Target, DUF433 domain-containing protein: MTFPRITIDPEVMGGAPCVRQSRVPVATLLAMMAEGMSVTDILTDLPFLDEEDLAEVLNFAADAVRDRAAR

Starting minibinder: SLKEMAEEIKKKIDERMKEVEEVAKSSLSKEEKKAAVHALLRAVAAILQEAGDYFDKASTPEEKEYSRQIDKKLLKLQDMLVELKREINQ

Folding the sequences together gives this model.
Amino acid sequence: MTFPRITIDPEVMGGAPCVRQSRVPVATLLAMMAEGMSVTDILTDLPFLDEEDLAEVLNFAADAVRDRAAR
Amino acid sequence: SLKEMAEEIKKKIDERMKEVEEVAKSSLSKEEKKAAVHALLRAVAAILQEAGDYFDKASTPEEKEYSRQIDKKLLKLQDMLVELKREINQ
Repeated sequence: MTFPRITIDPEVMGGAPCVRQSRVPVATLLAMMAEGMSVTDILTDLPFLDEEDLAEVLNFAADAVRDRAAR
Repeated sequence: SLKEMAEEIKKKIDERMKEVEEVAKSSLSKEEKKAAVHALLRAVAAILQEAGDYFDKASTPEEKEYSRQIDKKLLKLQDMLVELKREINQ
């Protein structure tokens, strides 16, 4: 599976999955959503991201959970 | 200078880490701790923007090493926030 908006680069955030060439980890965005931050709140704080980035973060997380369950 | 910028970013991260520890040890209510986590996540967002600005300017190996140091601290702060959220929800 591929997630074109997710970058995994050992030189960026220790290889943690991040959104595109930003240095925003997927895990940080998931934490914001879990805390109840709206899409609007998140994009206000991180204006270089867009709604499609956030959607792909959720799809990436869903894929990771599915792989873990399949083990 | 870029070195001073990197040091300021690291200091901001260290201060947020101390705040996470203080919230975790506090007698704040569950709702107050959740509000603190919300505020800390917004602070992390601001620091992520500053770290990105630093990364865009860093060109020498030494300057890029400061970026890796910043990344390491941010990852630790994120782990501390995840753990705090777990503790709040128990």

All structures and effects described here come from comparing computed models of the complex, and none has been measured.

The first step is L74R, in the binder's third helix, where the leucine rests against target M13. It is predicted to be severely damaging, and the starting design remains the running best. No reliable binding arrangement emerges, perhaps because a charged group is poorly suited to covering a methionine.

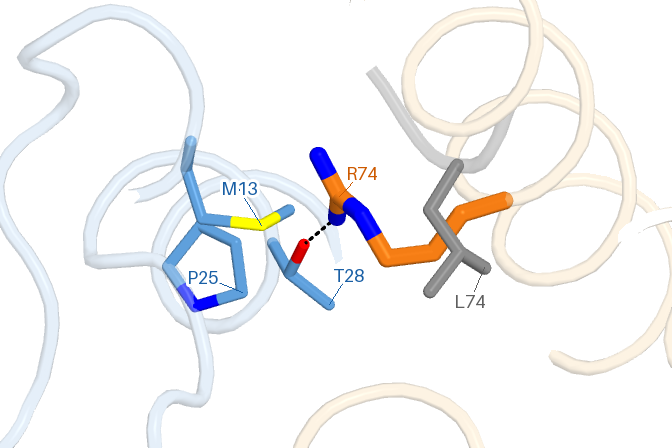
L74R beside target M13, P25 and T28, with the old side chain in gray, the new one in orange and target residues in blue. Dashes in these pictures mark polar contacts in a single prediction; the text follows the consensus of the predictions, so the two can differ.

A45L enlarges an alanine in the second helix that touches target L46. The substitution is predicted to impair binding and is dropped. The leucine reaches target T28 and M32 as well as L46, while binder L41 loses touch with target E35. Extra bulk in this direction may disturb the neighboring fit.

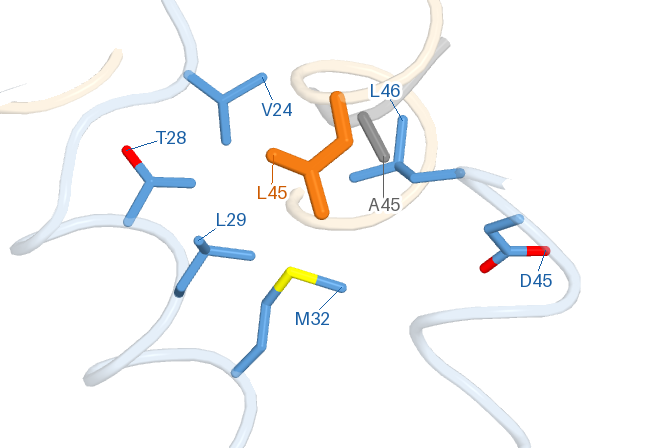
A45L with target T28, M32 and L46.

D71F replaces a third-helix aspartate that lies against target M13, hydrogen bonds to its backbone and forms a salt bridge with target R23. Binding is predicted to be greatly impaired, so the aspartate stays. The complex cannot be modelled with confidence, plausibly because phenylalanine can supply neither polar interaction.

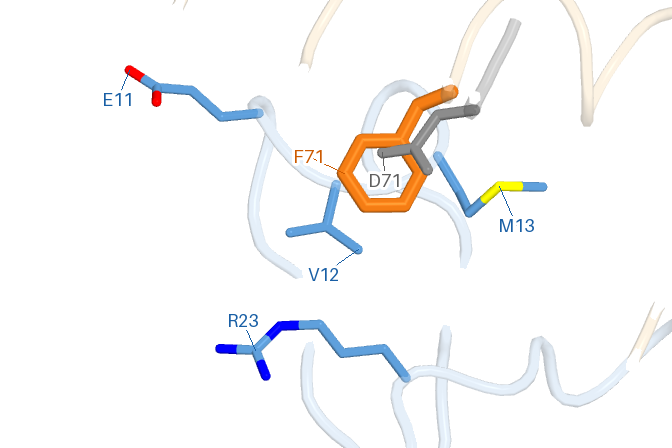
D71F with target M13 and R23.

A45Y returns to the alanine beside target L46. This step is predicted to be highly advantageous and becomes the running best. The tyrosine lies along the target loop of L46, P47 and F48, and the binder shifts: its H38 leaves target M37 to hydrogen bond with target D45, and its L41 moves from target A31 to M37. A broad ring probably suits this nonpolar loop, though the repositioning may contribute too.

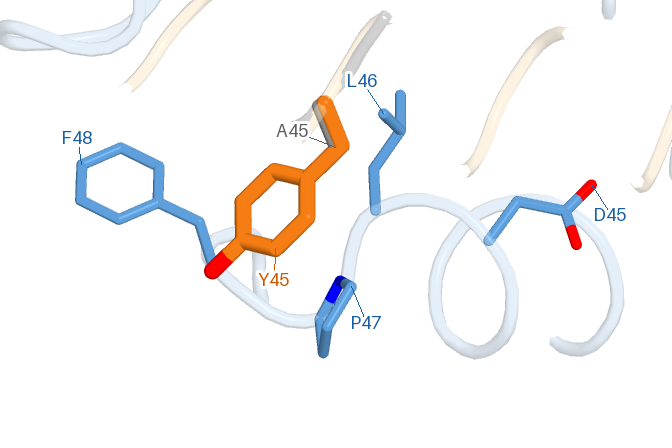
A45Y with target L46, P47 and F48, the old binder laid onto the new pose.

H38R alters the second-helix histidine that now contacts target D41 and D45 and hydrogen bonds to the latter. It is predicted to be damaging and is not kept. Arginine forms a salt bridge with target D45 but loses D41, suggesting that the histidine's compact fit is worth more than a full positive charge.

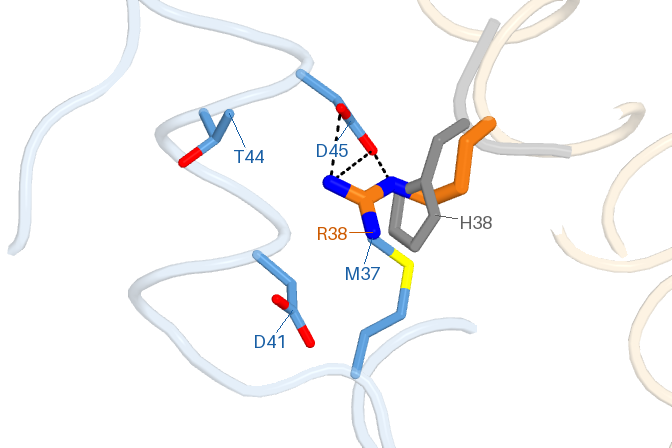
H38R with target D41 and D45.

The next step is F55W+D71I+L75F+R86K. In the binder, F55 covers target E11, V12 and R23, D71 holds M13 and R23, L75 touches M13, and R86 pairs with E35. Together the substitutions are predicted to impair binding severely, and all are discarded. The model finds no dependable placement for the binder. Losing the aspartate is a likely contributor, given D71F, but the effects cannot be separated.

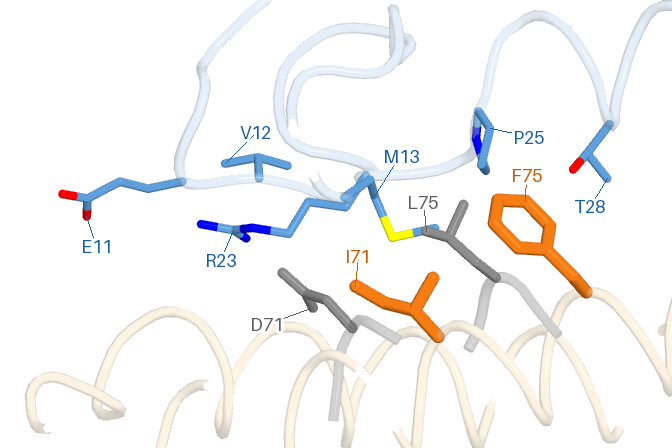
D71I and L75F with target M13, R23 and P25.

Y45M exchanges the ring lying along target L46, P47 and F48 for a flexible chain. The change is predicted to be very damaging, so tyrosine remains. Methionine keeps target L46 but turns toward T28 and M32, as leucine did, and binder L41 and R42 both lose packing against target D45. Hydrophobicity alone seems insufficient here, and where the side chain points may matter more.

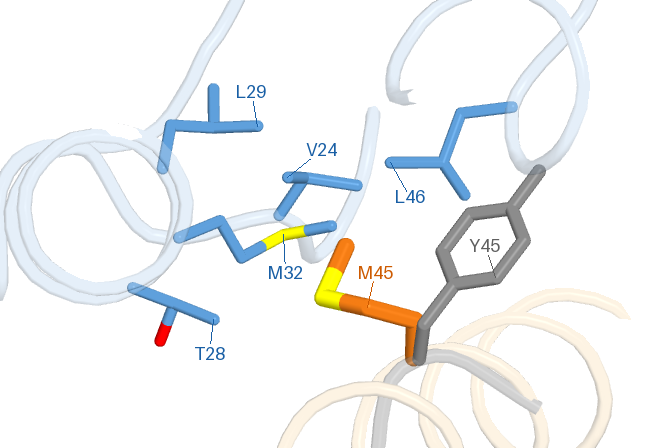
Y45M with target T28, M32 and L46, the old binder laid onto the new pose.

N89H, near the end of the third helix, replaces an asparagine that hydrogen bonds to both the side chain and backbone of target E35. Predicted binding is impaired, and the running best stands. Histidine makes no lasting contact with the target, and the salt bridge from binder R42 to target D45 also disappears. The small amide probably has the right geometry to secure this end of the helix.

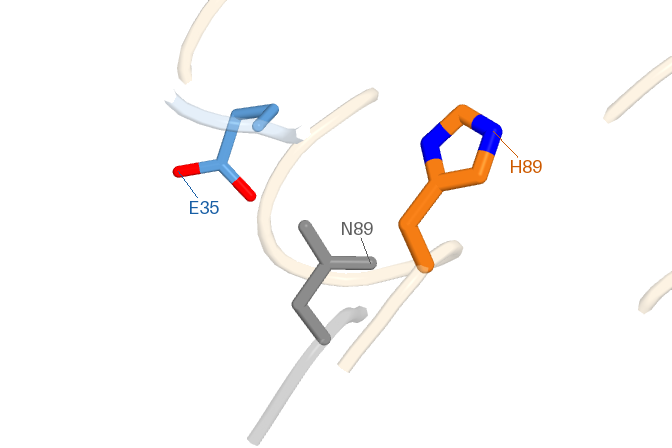
N89H with target E35.

H38K places another basic residue where histidine meets target D41 and D45. It is predicted to be damaging and is set aside. Lysine only grazes target D45, and binder R42 loses its own hold on that aspartate. As with arginine, positive charge apparently does not make up for the histidine's fit.

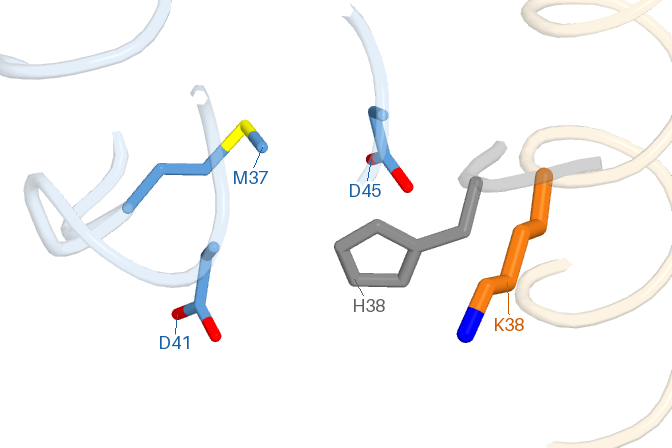
H38K with target D41 and D45.

Q78M changes a third-helix glutamine that, in the running best, hydrogen bonds to the backbone of target R23. The substitution is predicted to improve binding and is carried forward. Methionine settles against target P25 and T28, and binder Y45 gains a hydrogen bond to the backbone of target F48. The proline ring and threonine methyl likely favor a nonpolar partner enough to offset the lost glutamine bond.

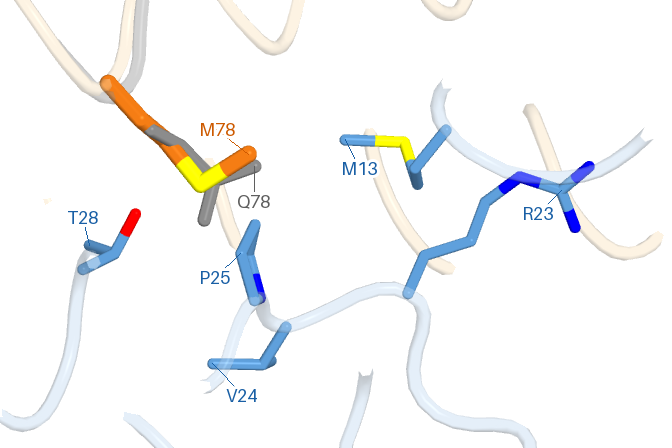
Q78M with target R23, P25 and T28.

F55Y adds a hydroxyl to the second-helix ring that covers target E11, V12 and R23. This is predicted to be tolerated, with no clear gain, so the running best keeps phenylalanine. Tyrosine hydrogen bonds to target D9 and retains V12 and R23 but gives up E11, changes that may roughly cancel.

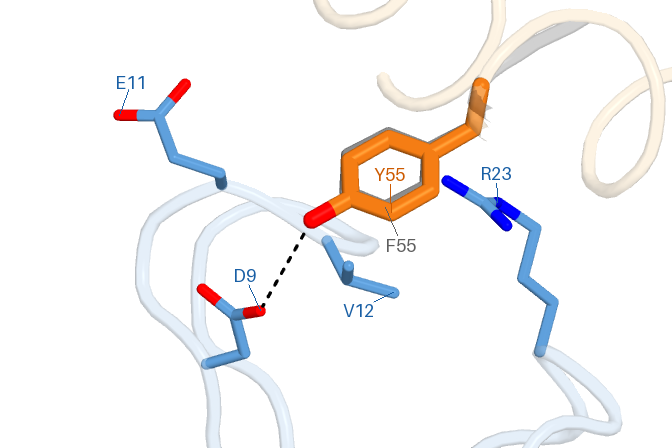
F55Y with target D9, E11, V12 and R23.

L41W+Y45N+Q49E+V82I spans both contacting helices. Beforehand, binder L41 touches target M37, D45 and L46, Y45 lies along the target's L46 to F48 loop, Q49 has no persistent partner, and V82 meets target A31 and M32. The combination is predicted to be advantageous and becomes the running best.

Tryptophan spreads across target T28, M32, M37 and D45, while asparagine keeps only L46. Binder I82 retains the valine's partners, and E49 stays unengaged. Elsewhere, binder M78 reaches target M13, and binder K85 hydrogen bonds to the backbone of target E35. The large indole may compensate for the lost tyrosine ring, but no substitution can be credited individually.

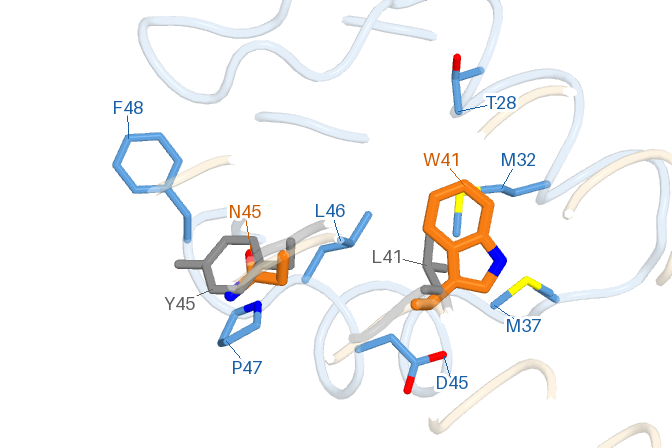
L41W and Y45N with target T28, M32, M37, D45 and L46.

K85M removes the charge from a third-helix lysine that leans on target E35 and bonds to its backbone. Predicted binding is essentially unchanged, and lysine is retained. Methionine loses the hydrogen bond but touches both target E35 and M37, so added nonpolar contact may be a fair exchange.

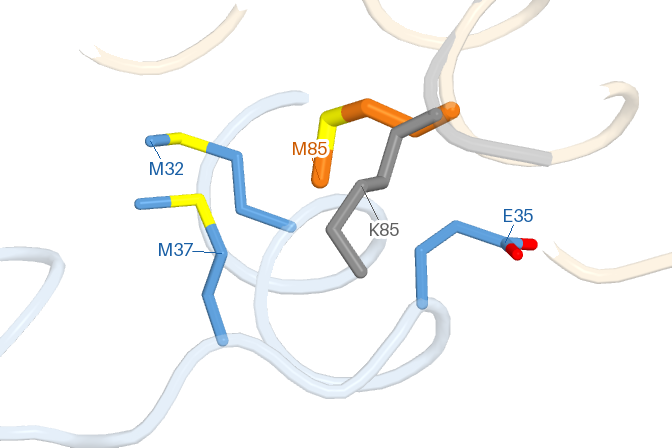
K85M with target E35 and M37.

In H38P+N45G+R68Q+D71N, the outgoing histidine contacts target D41 and D45, the asparagine touches target L46, and the arginine and aspartate form salt bridges with target E11 and R23, respectively. The set is predicted to impair binding and is not adopted. Binder P38 and G45 only skim the target, Q68 bonds to the backbone of target E11, and N71 merely rests on target M13. Both salt bridges are gone, and proline and glycine tend to destabilize helices, so several causes are plausible.

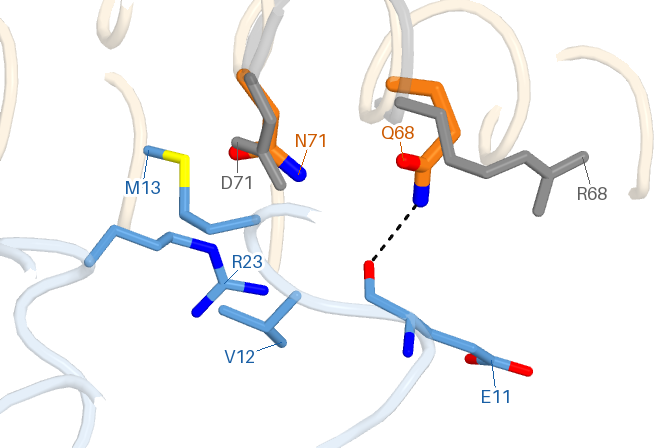
D71N and R68Q with target E11, M13 and R23.

F55I+D71H+K85E+R86K alters both ends of the interface: binder F55 and D71 engage the target around V12, M13 and R23, while K85 and R86 hold target E35. This step is predicted to be severely damaging, leaving the running best as it is. No trustworthy complex is obtained. Removing the aspartate and placing a glutamate near target E35 could both be costly, though neither is tested alone here.

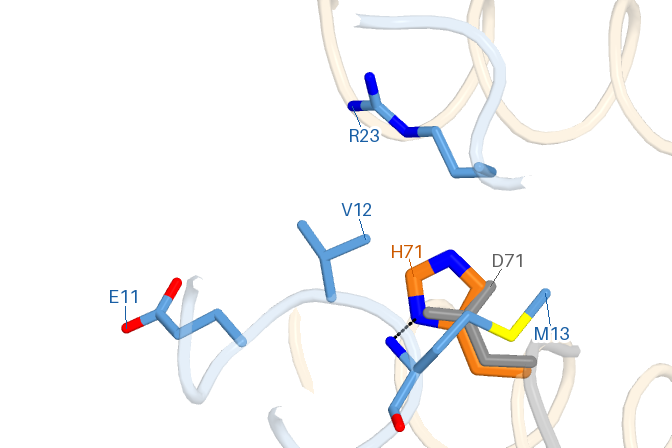
D71H with target M13 and R23.

Next comes A51E+F55W+D71W+N89R. Binder A51 only brushes target R23, F55 covers E11, V12 and R23, D71 bonds to M13 and R23, and N89 hydrogen bonds to E35. Binding is predicted to be strongly impaired, and nothing is carried forward. New salt bridges join binder E51 to target R23 and binder R89 to target E35. However, binder W55 keeps only target R23, W71 lies on target M13, R23 and V24 without polar bonds, and binder R68 lets go of target E11. The new charge pairs apparently cannot replace the original network.

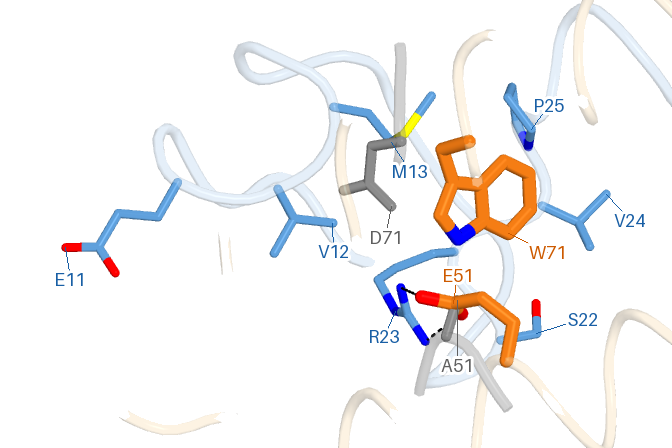
D71W and A51E with target M13, R23 and V24.

S67D+R68G+D71H+M78E falls entirely within the third helix. There, S67 lightly contacts target R23, R68 pairs with E11, D71 holds M13 and R23, and M78 spans M13, P25 and T28. The group is predicted to be highly damaging and is rejected. Binder D67 takes over the salt bridge to target R23, and H71 preserves the bond to the target M13 backbone. Yet binder G68 has no stable partner, E78 engages only target T28, and the binder shifts, pulling its H38 off target D41 and D45. Keeping those bonds to R23 and M13 seems insufficient amid so many other losses.

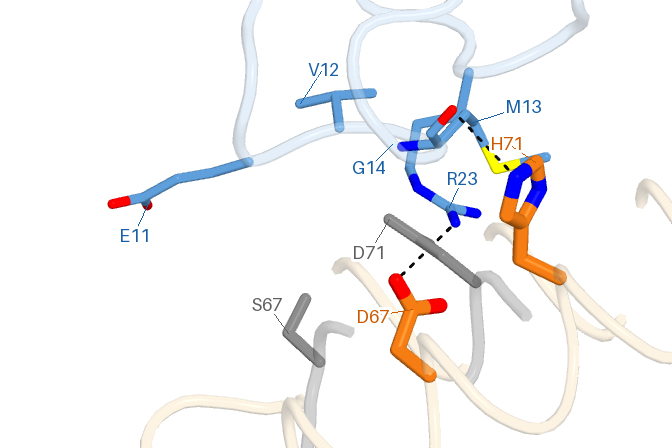
D71H and S67D with target M13 and R23.

L74F puts a ring in place of the leucine against target M13. It is predicted to be tolerated without clear benefit, so leucine stays. Phenylalanine makes only marginal contact with target M13, binder F55 loses target E11 and V12, and binder N45 gains target P47. These contacts do not readily explain the neutral result.

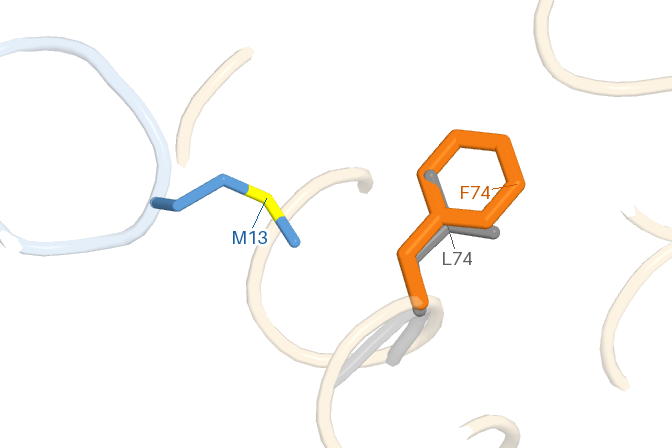
L74F with target M13.

The best design overall carries L41W+A45N+Q49E+Q78M+V82I relative to the start. Its interface is modelled with confidence, and its predicted binding is greatly improved.

Final minibinder: SLKEMAEEIKKKIDERMKEVEEVAKSSLSKEEKKAAVHALWRAVNAILEEAGDYFDKASTPEEKEYSRQIDKKLLKLMDMLIELKREINQ

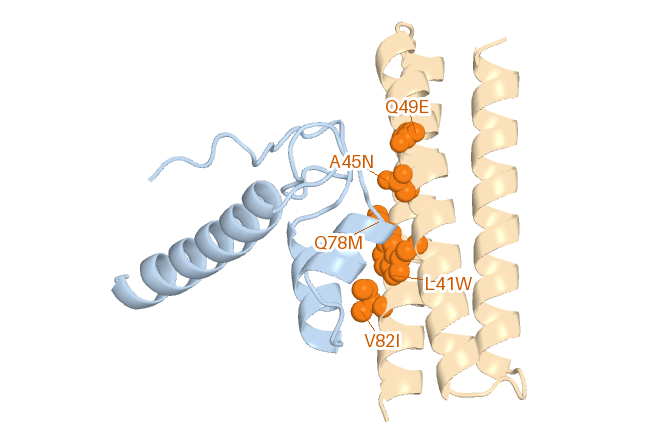
The whole final complex, with the target in pale blue, the binder in pale orange and side chains that differ from the start as orange spheres.

Against this target, the predictions favor a nonpolar core with well-placed polar groups around it. Aspartate at binder position 71 ties the backbone of target M13 to target R23. Every design lacking it fares worse, even with an acid supplied nearby, although only D71F tests its loss alone. Around it, the favored design has an aromatic ring at binder 55, arginine at 68 facing target E11, and nonpolar residues at 74 and 75 against target M13. Position 74 accepts phenylalanine, but arginine there is best avoided.

In the middle, the predictions favor methionine at binder 78 over target P25 and T28. Tyrosine at binder 45 suits the target's L46 to F48 loop, while leucine and methionine do poorly. Asparagine serves there in the combination that includes tryptophan at 41 and isoleucine at 82, both against target M32.

Along the target's acidic edge, the predictions favor histidine at binder 38 over arginine or lysine, with binder R42 sharing target D45. At target E35 they prefer asparagine to histidine at binder 89, alongside binder R86, while position 85 takes lysine or methionine. Trading these fitted hydrogen bonds for new charges brings no predicted benefit in the steps tried.